Mutations in a nanobody designed against an OmpH family protein

The target is an OmpH family outer membrane protein from Bacteroidota.

Target sequence: MQRTLATLTFCAAALFATAQSREIKVVDTDAMRVSATKHTELVHKTVTLDADQRAKVQEVYMNYERQLDGLNQRFEIGGLSKEEREAEMAPQWASLERMVDEQLATILNPEQLGKWQEARR

Starting nanobody, numbered sequentially along the chain: QVQLVESGGGLVQAGGSLRLSCAASGRTDVVYNMGWFRQAPGKERESVAAINLIRGTTHYADSVKGRFTISRDNSKNTVYLQMNSLKPEDTAVYYCAASKRLVYFGEEGYDYWGQGTQVTVSS

Modelled complex:
Amino acid sequence: MQRTLATLTFCAAALFATAQSREIKVVDTDAMRVSATKHTELVHKTVTLDADQRAKVQEVYMNYERQLDGLNQRFEIGGLSKEEREAEMAPQWASLERMVDEQLATILNPEQLGKWQEARR
Amino acid sequence: QVQLVESGGGLVQAGGSLRLSCAASGRTDVVYNMGWFRQAPGKERESVAAINLIRGTTHYADSVKGRFTISRDNSKNTVYLQMNSLKPEDTAVYYCAASKRLVYFGEEGYDYWGQGTQVTVSS
């Protein structure tokens, strides 16, 4: 064995240290608020939300925007090829969509939820 | 519930340009993504370009990057595909498609399809 264990150790440590120095930070932006408002308006036009429901639905879509931004930042750090990023992202996009659906189901009454689900079929 | 009508196809010489349009009507408020797909004879349909109508983000197949541009009008009822530096390999039927998904997810995530418009690039 002509290559030393120390050489492999140094390479691994350097890569590990570099990966650990990066941090994902998500802050709310005006673009996220505009997107969340557009989504909330669509729900309202479909099912007619009261003021309490509008505020809660707005927060559902703000949380969606924050999680999507964090997911996108993670892929920028992760070192995957573009094709690998897209293949890995698809299930996570689906998970975010399910999260939105589940949170809306806790906010909308049964009649509203039925209307929303029918409009989205 | 959503109708898509493509236009702008035709015959063009290699190196030339075409602009495809896709007009959406009906329940367009349920559509979050629109895209262009193409199918050449004897081949599977493939994604060409897509745009998210809320966020404005775009995606392109590697084979068309730098040559094709997807865009939308201010109303978001019409999307365009500007195709420059056309090659014989771009010959296909081009389909407009629309999706109710929050983010883009392959052909299986598209709910509405146009009838297609033929693009033929001669050498």

All structures here are predicted, and every statement about binding is computed from them rather than measured.

Trial 1 introduces Ile54Leu into CDR2 of the starting design, the first template, and the modelled interaction gets much weaker. Ile54 packs against the target's helical residues Ser35, Lys38 and His39, whereas the leucine variant cannot be placed reliably. Both side chains are hydrophobic and equal in size, so the fit may depend on isoleucine's branch close to the backbone.

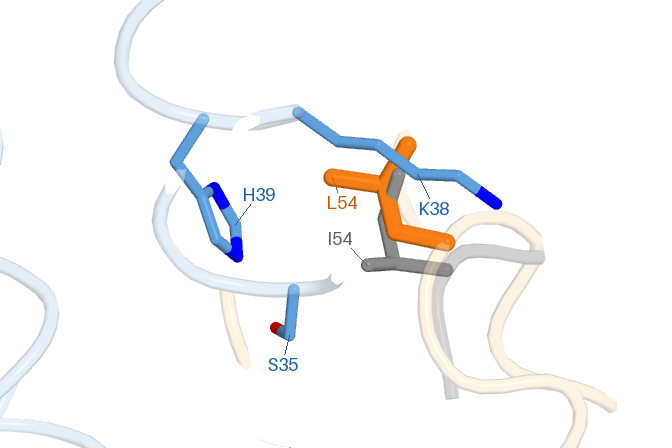
Ile54Leu beside target Ser35, Lys38 and His39, with the old side chain gray, the new one orange and target residues blue. Here and below, any dashes link polar atoms that lie close in one sampled model; the text follows the consensus of the predictions, so the two can differ.

With Val103Arg in CDR3, trial 2 gives a design less likely to bind, by the model. Valine rests against the target's Trp93, and with arginine the binding arrangement becomes uncertain. A long, charged side chain probably suits this hydrophobic contact poorly.

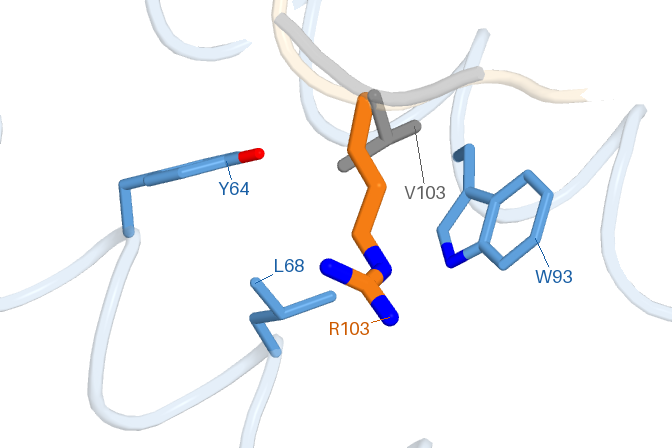
Val103Arg with target Tyr64, Leu68 and Trp93.

Trial 3 makes Phe105Tyr in CDR3, and the modelled interaction is essentially unchanged. Phenylalanine only grazes the target's Trp93, while tyrosine lies against both Trp93 and Ala90. Elsewhere, the nanobody's Arg55 loses contact with target Leu68. The template keeps phenylalanine.

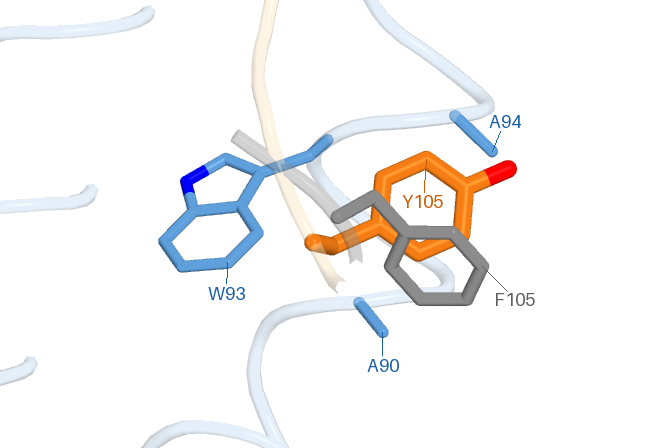
Phe105Tyr with target Ala90, Trp93 and Ala94.

Leu102Pro, the CDR3 mutation of trial 4, makes the design far less likely to bind, by the model. Leucine packs against the target's Tyr64, Glu97 and Val100, but the proline variant has no dependable pose. Proline has a shorter reach, lacks a backbone NH and restricts the loop, any of which could disturb this contact.

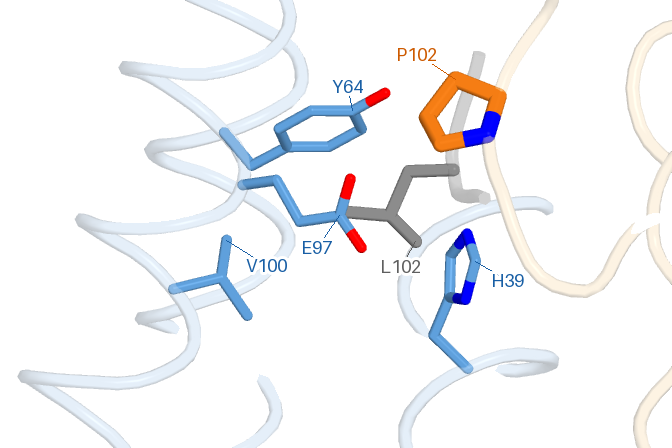
Leu102Pro, laid onto the earlier design's pose, with target His39, Tyr64, Glu97 and Val100.

Trial 5 combines Gly56Asp in CDR2 with Phe105Tyr, and the modelled interaction becomes much stronger. Where glycine has no stable contact, Asp56 forms a salt bridge with the target's Lys38. Tyr105 packs on target Trp93 and hydrogen-bonds to Glu97. The nanobody also gains a salt bridge from Arg27 to Glu118, packing of Val30 on Arg120 and a backbone hydrogen bond between Ile54 and Lys38, while Arg55 leaves Leu68. Since Phe105Tyr alone changes little, the aspartate probably matters, either by itself or together with the tyrosine. Both enter the template.

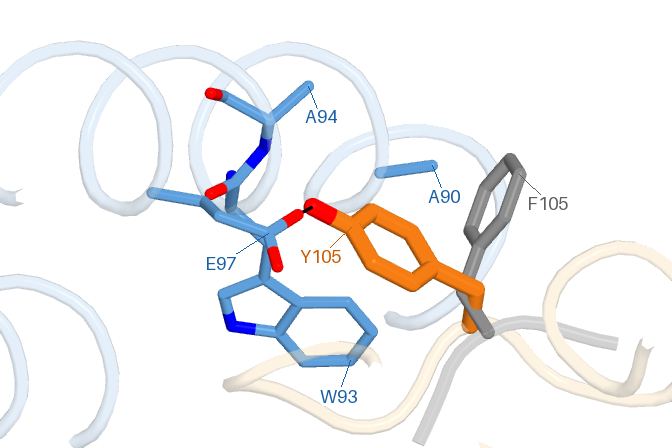
Phe105Tyr with target Ala90, Trp93, Ala94 and Glu97.

In trial 6, Val30Leu in CDR1 makes the design more likely to bind, by the model. Both side chains contact the target's Leu42, Trp116, Ala119 and Arg120. Leucine may fit this largely hydrophobic patch more closely, although the unchanged partners do not establish why it helps. The design becomes the template, despite a new like-charge approach between its framework Arg72 and target Lys38.

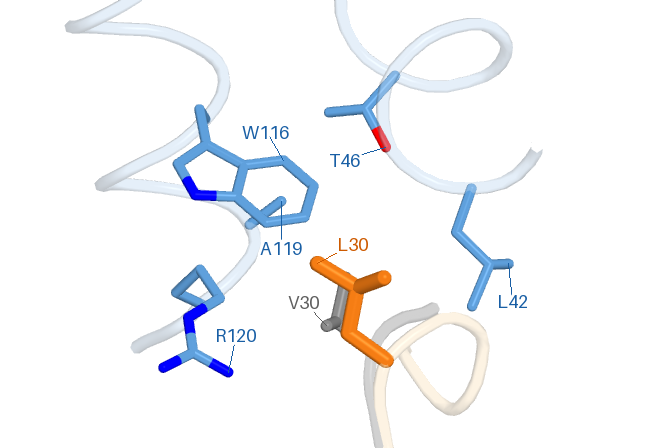
Val30Leu with target Leu42, Thr46, Trp116, Ala119 and Arg120.

Trial 7 tests Asp111Gly in CDR3 and leaves the modelled interaction about the same. Neither residue makes lasting contact with the target, consistent with a position outside the interface. Aspartate stays.

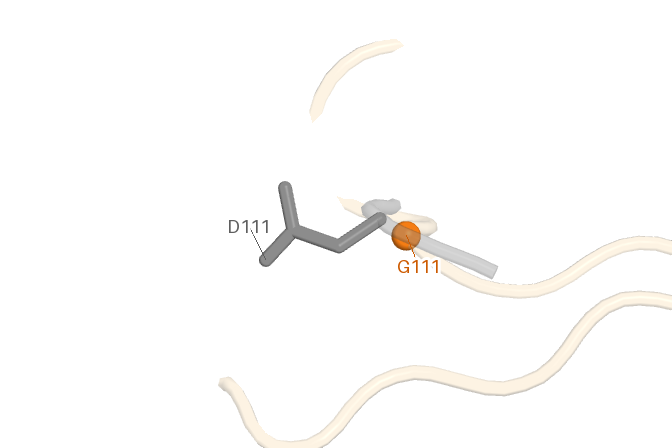
Asp111Gly, with no target residue close enough to be drawn.

Trial 8 brings Tyr104Pro to CDR3, and the modelled interaction gets stronger. Tyrosine packs on the target's Ala90; proline makes no persistent contact, and the neighbouring Tyr105 takes up Ala90 instead. Proline may help indirectly, by holding the loop in a shape that presents Tyr105 well. The mutation joins the template, although framework Lys65 now lies near the like-charged target Lys82.

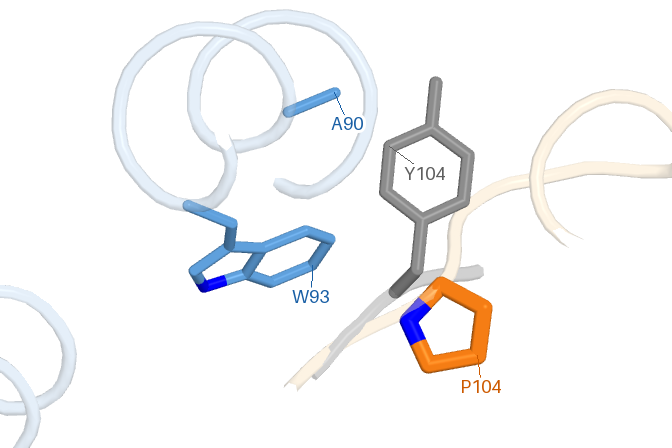
Tyr104Pro with target Ala90 and Trp93.

After Arg101His in CDR3, the design of trial 9 is about as likely to bind as the template, by the model. Arginine only brushes the target's Glu97, whereas histidine packs against it and forms a hydrogen bond. The closer contact brings no evident benefit, and the mutation is not kept.

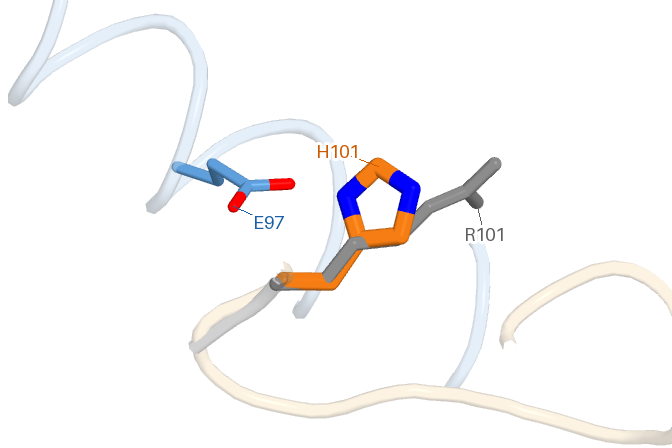
Arg101His with target Glu97.

Leu30Ala in trial 10 has little effect on the modelled interaction. Alanine gives up leucine's packing on target Leu42, Trp116, Ala119 and Arg120, and makes a backbone hydrogen bond with Arg120. The nanobody's Arg27 gains hydrogen bonds to the backbone of Glu118 and Ala119 and packs on Ala119, while its Lys100 and Tyr112 lose contacts with the target's C-terminal end. This rearrangement may compensate for the smaller side chain, so bulk alone does not explain position 30. Leucine remains.

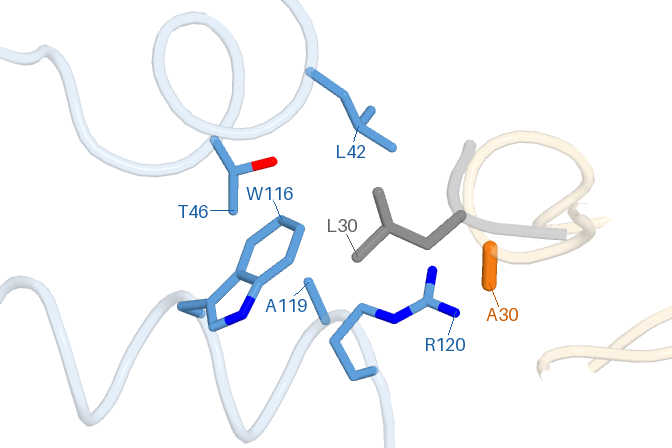
Leu30Ala with target Leu42, Thr46, Trp116, Ala119 and Arg120.

Trial 11 makes Asp29Glu in CDR1, with no appreciable change in the modelled interaction. Aspartate forms a salt bridge with the target's Lys45. The longer glutamate keeps the charge but loses that pairing and only skims Leu42, suggesting that the bridge contributes little. The template is unchanged.

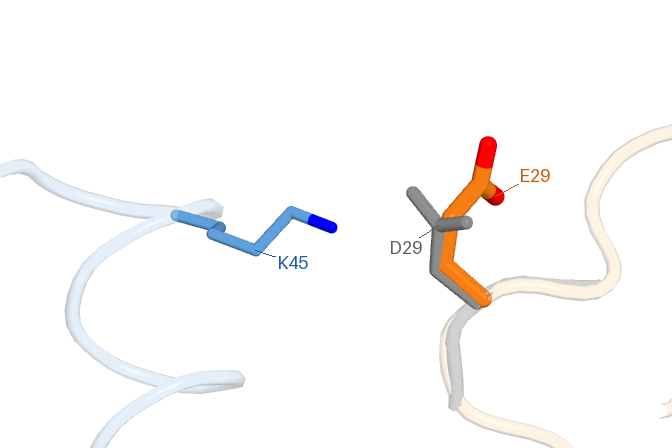
Asp29Glu with target Lys45.

Trial 12 pairs Lys100Ser with Leu102His in CDR3, and the design is much less likely to bind, by the model. In the template, Lys100 hydrogen-bonds to the backbone of target Ala119 and holds Arg120 through packing and a backbone hydrogen bond. Leu102 packs on target Tyr64 and Glu97, with a backbone hydrogen bond to the latter. The variant has no reliable placement. Serine lacks lysine's reach and histidine is more polar than leucine, but their effects cannot be separated, and neither is kept.

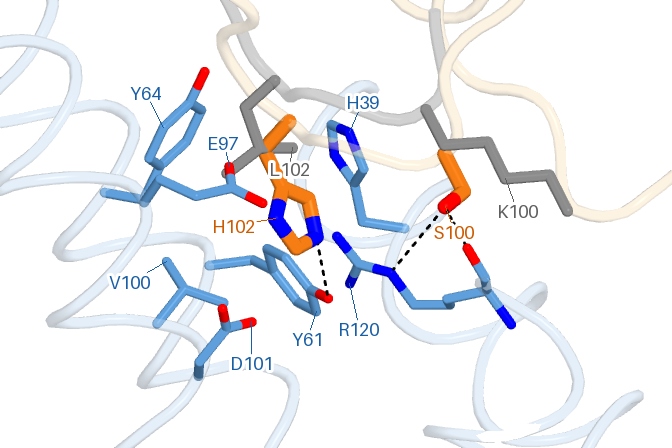
Leu102His and Lys100Ser with target His39, Tyr61, Tyr64, Glu97, Val100, Asp101 and Arg120.

With Val103Met in trial 13, the modelled interaction holds steady. Methionine packs on the target's Trp93 as valine does, and the nanobody's His59 gains hydrogen bonds to target Lys82 and Glu86, also packing on Lys82. Set beside the arginine result, this suggests that the site accepts extra length if the side chain is nonpolar. Valine is retained.

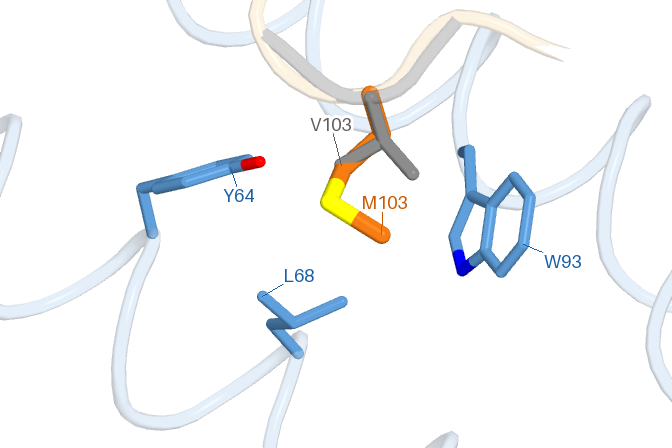
Val103Met with target Tyr64, Leu68 and Trp93.

Asp29Thr, in trial 14, leaves the design neither more nor less likely to bind, by the model. Threonine trades the salt bridge with target Lys45 for glancing contact with Leu42, Lys45 and Thr46. As with glutamate, the bridge appears dispensable. The template keeps aspartate.

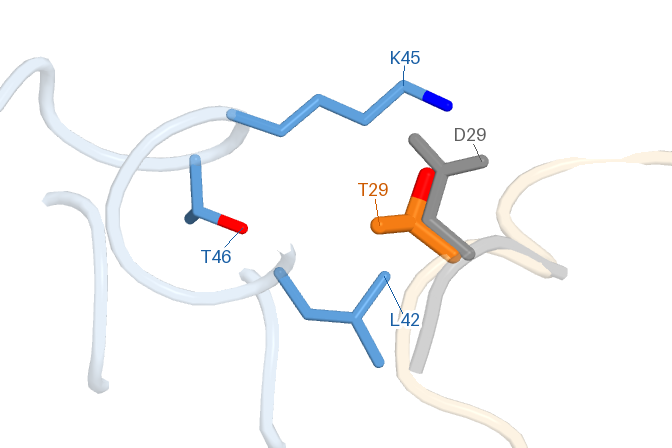
Asp29Thr with target Leu42, Lys45 and Thr46.

Trial 15 makes Arg27Lys and Tyr32Trp in CDR1, and the modelled interaction stays at a similar strength. Lysine loses arginine's salt bridge with the target's Glu118. Tryptophan keeps tyrosine's contact with target His39 and extends to Leu42, Trp116 and Arg120, and the like-charge approach of nanobody Arg72 to Lys38 disappears. Gains and losses may cancel, or each may be minor. Neither mutation is adopted.

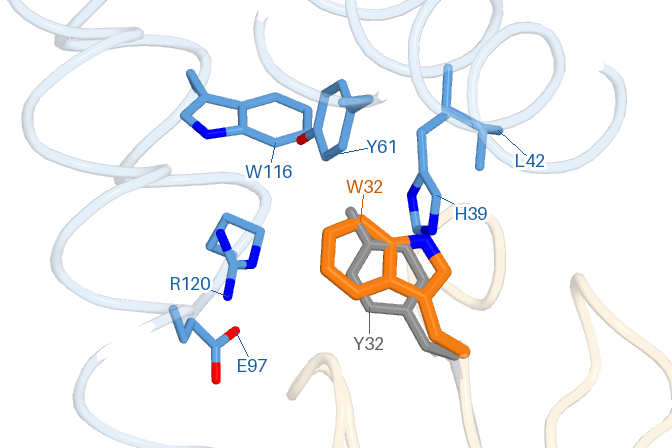
Tyr32Trp with target His39, Leu42, Tyr61, Glu97, Trp116 and Arg120.

In trial 16, Ile54Glu sharply weakens the modelled interaction. Isoleucine packs on the target's Ser35, Lys38 and His39 and makes a backbone hydrogen bond with Lys38; the glutamate variant settles into no clear pose. A negative charge might seem to suit Lys38, but together with the leucine result, this points to a need for isoleucine's particular nonpolar shape. The template keeps it.

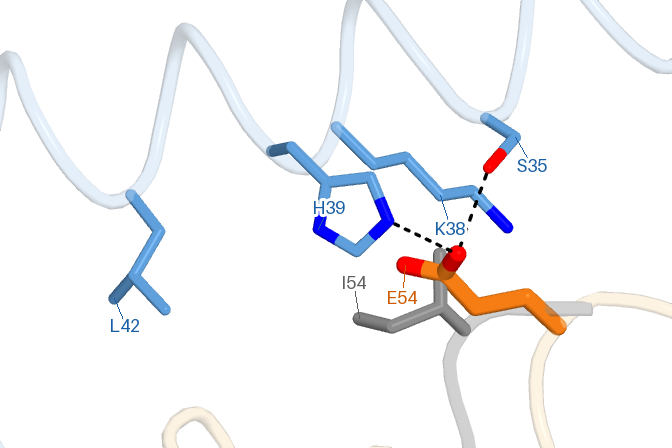
Ile54Glu with target Ser35, Lys38, His39 and Leu42.

Trial 17 joins Arg55Lys in CDR2 with Leu102Met, and the design is roughly as likely to bind as before, by the model. Lysine preserves the salt bridge with the target's Glu65 and adds packing on Ser35. Methionine keeps leucine's contacts with target Tyr64 and Glu97, including the backbone hydrogen bond, and also reaches His39 and Tyr61. Each conserves the original chemistry, which may explain why the pair is tolerated. Neither is carried forward.

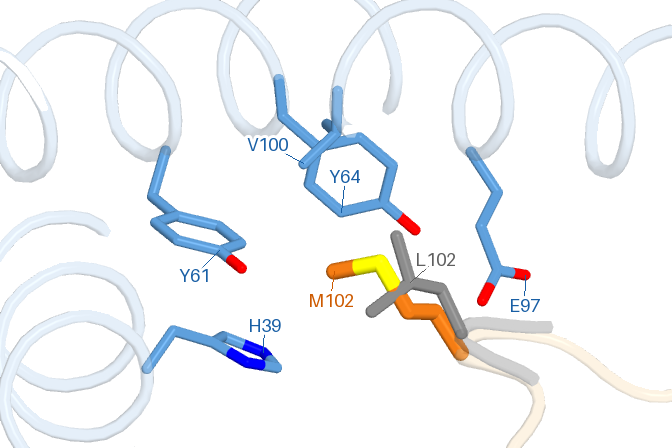
Leu102Met with target His39, Tyr61, Tyr64, Glu97 and Val100.

The best design overall is the template from trial 8, carrying Val30Leu, Gly56Asp, Tyr104Pro and Phe105Tyr. Its interface is predicted with confidence, and its modelled interaction is much stronger than that of the starting design.

Final sequence: QVQLVESGGGLVQAGGSLRLSCAASGRTDLVYNMGWFRQAPGKERESVAAINLIRDTTHYADSVKGRFTISRDNSKNTVYLQMNSLKPEDTAVYYCAASKRLVPYGEEGYDYWGQGTQVTVSS

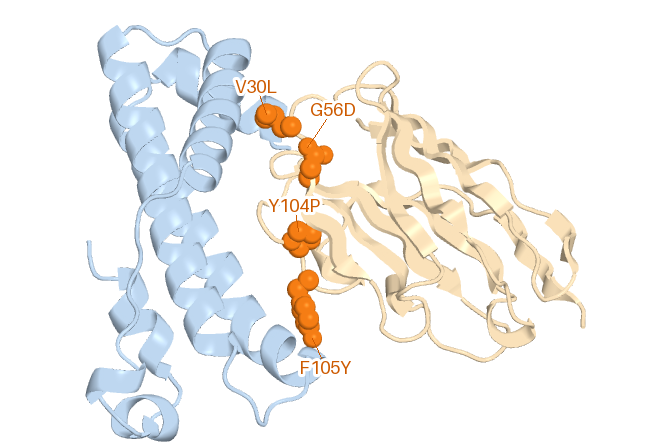
The whole final complex, with the target pale blue, the nanobody pale orange and side chains that differ from the start as orange spheres.

Against this mostly helical surface, the predictions favor well-fitted nonpolar side chains: isoleucine at nanobody position 54 against target Ser35, Lys38 and His39, leucine or possibly methionine at 102 against Tyr64 and Glu97, and valine or methionine at 103 against Trp93. At 30, leucine is preferred to valine on the patch around target Leu42 and Trp116, though alanine is tolerated. They also favor proline at 104 beside Tyr105, which covers target Glu86, Ala87, Ala90 and Trp93.

Among polar residues, the predictions support keeping Lys100 against the target's C-terminal end and a positive charge at 55 opposite Glu65, though neither is tested alone. Asp56 is favored in combination with Tyr105, even though its salt bridge to target Lys38 is not a steady feature of the final model. Nanobody positions 29, 101 and 111 tolerate the changes tried, and added contacts do not necessarily improve predicted binding. The changes to avoid are leucine or glutamate at 54, proline at 102, arginine at 103, and serine at 100 combined with histidine at 102.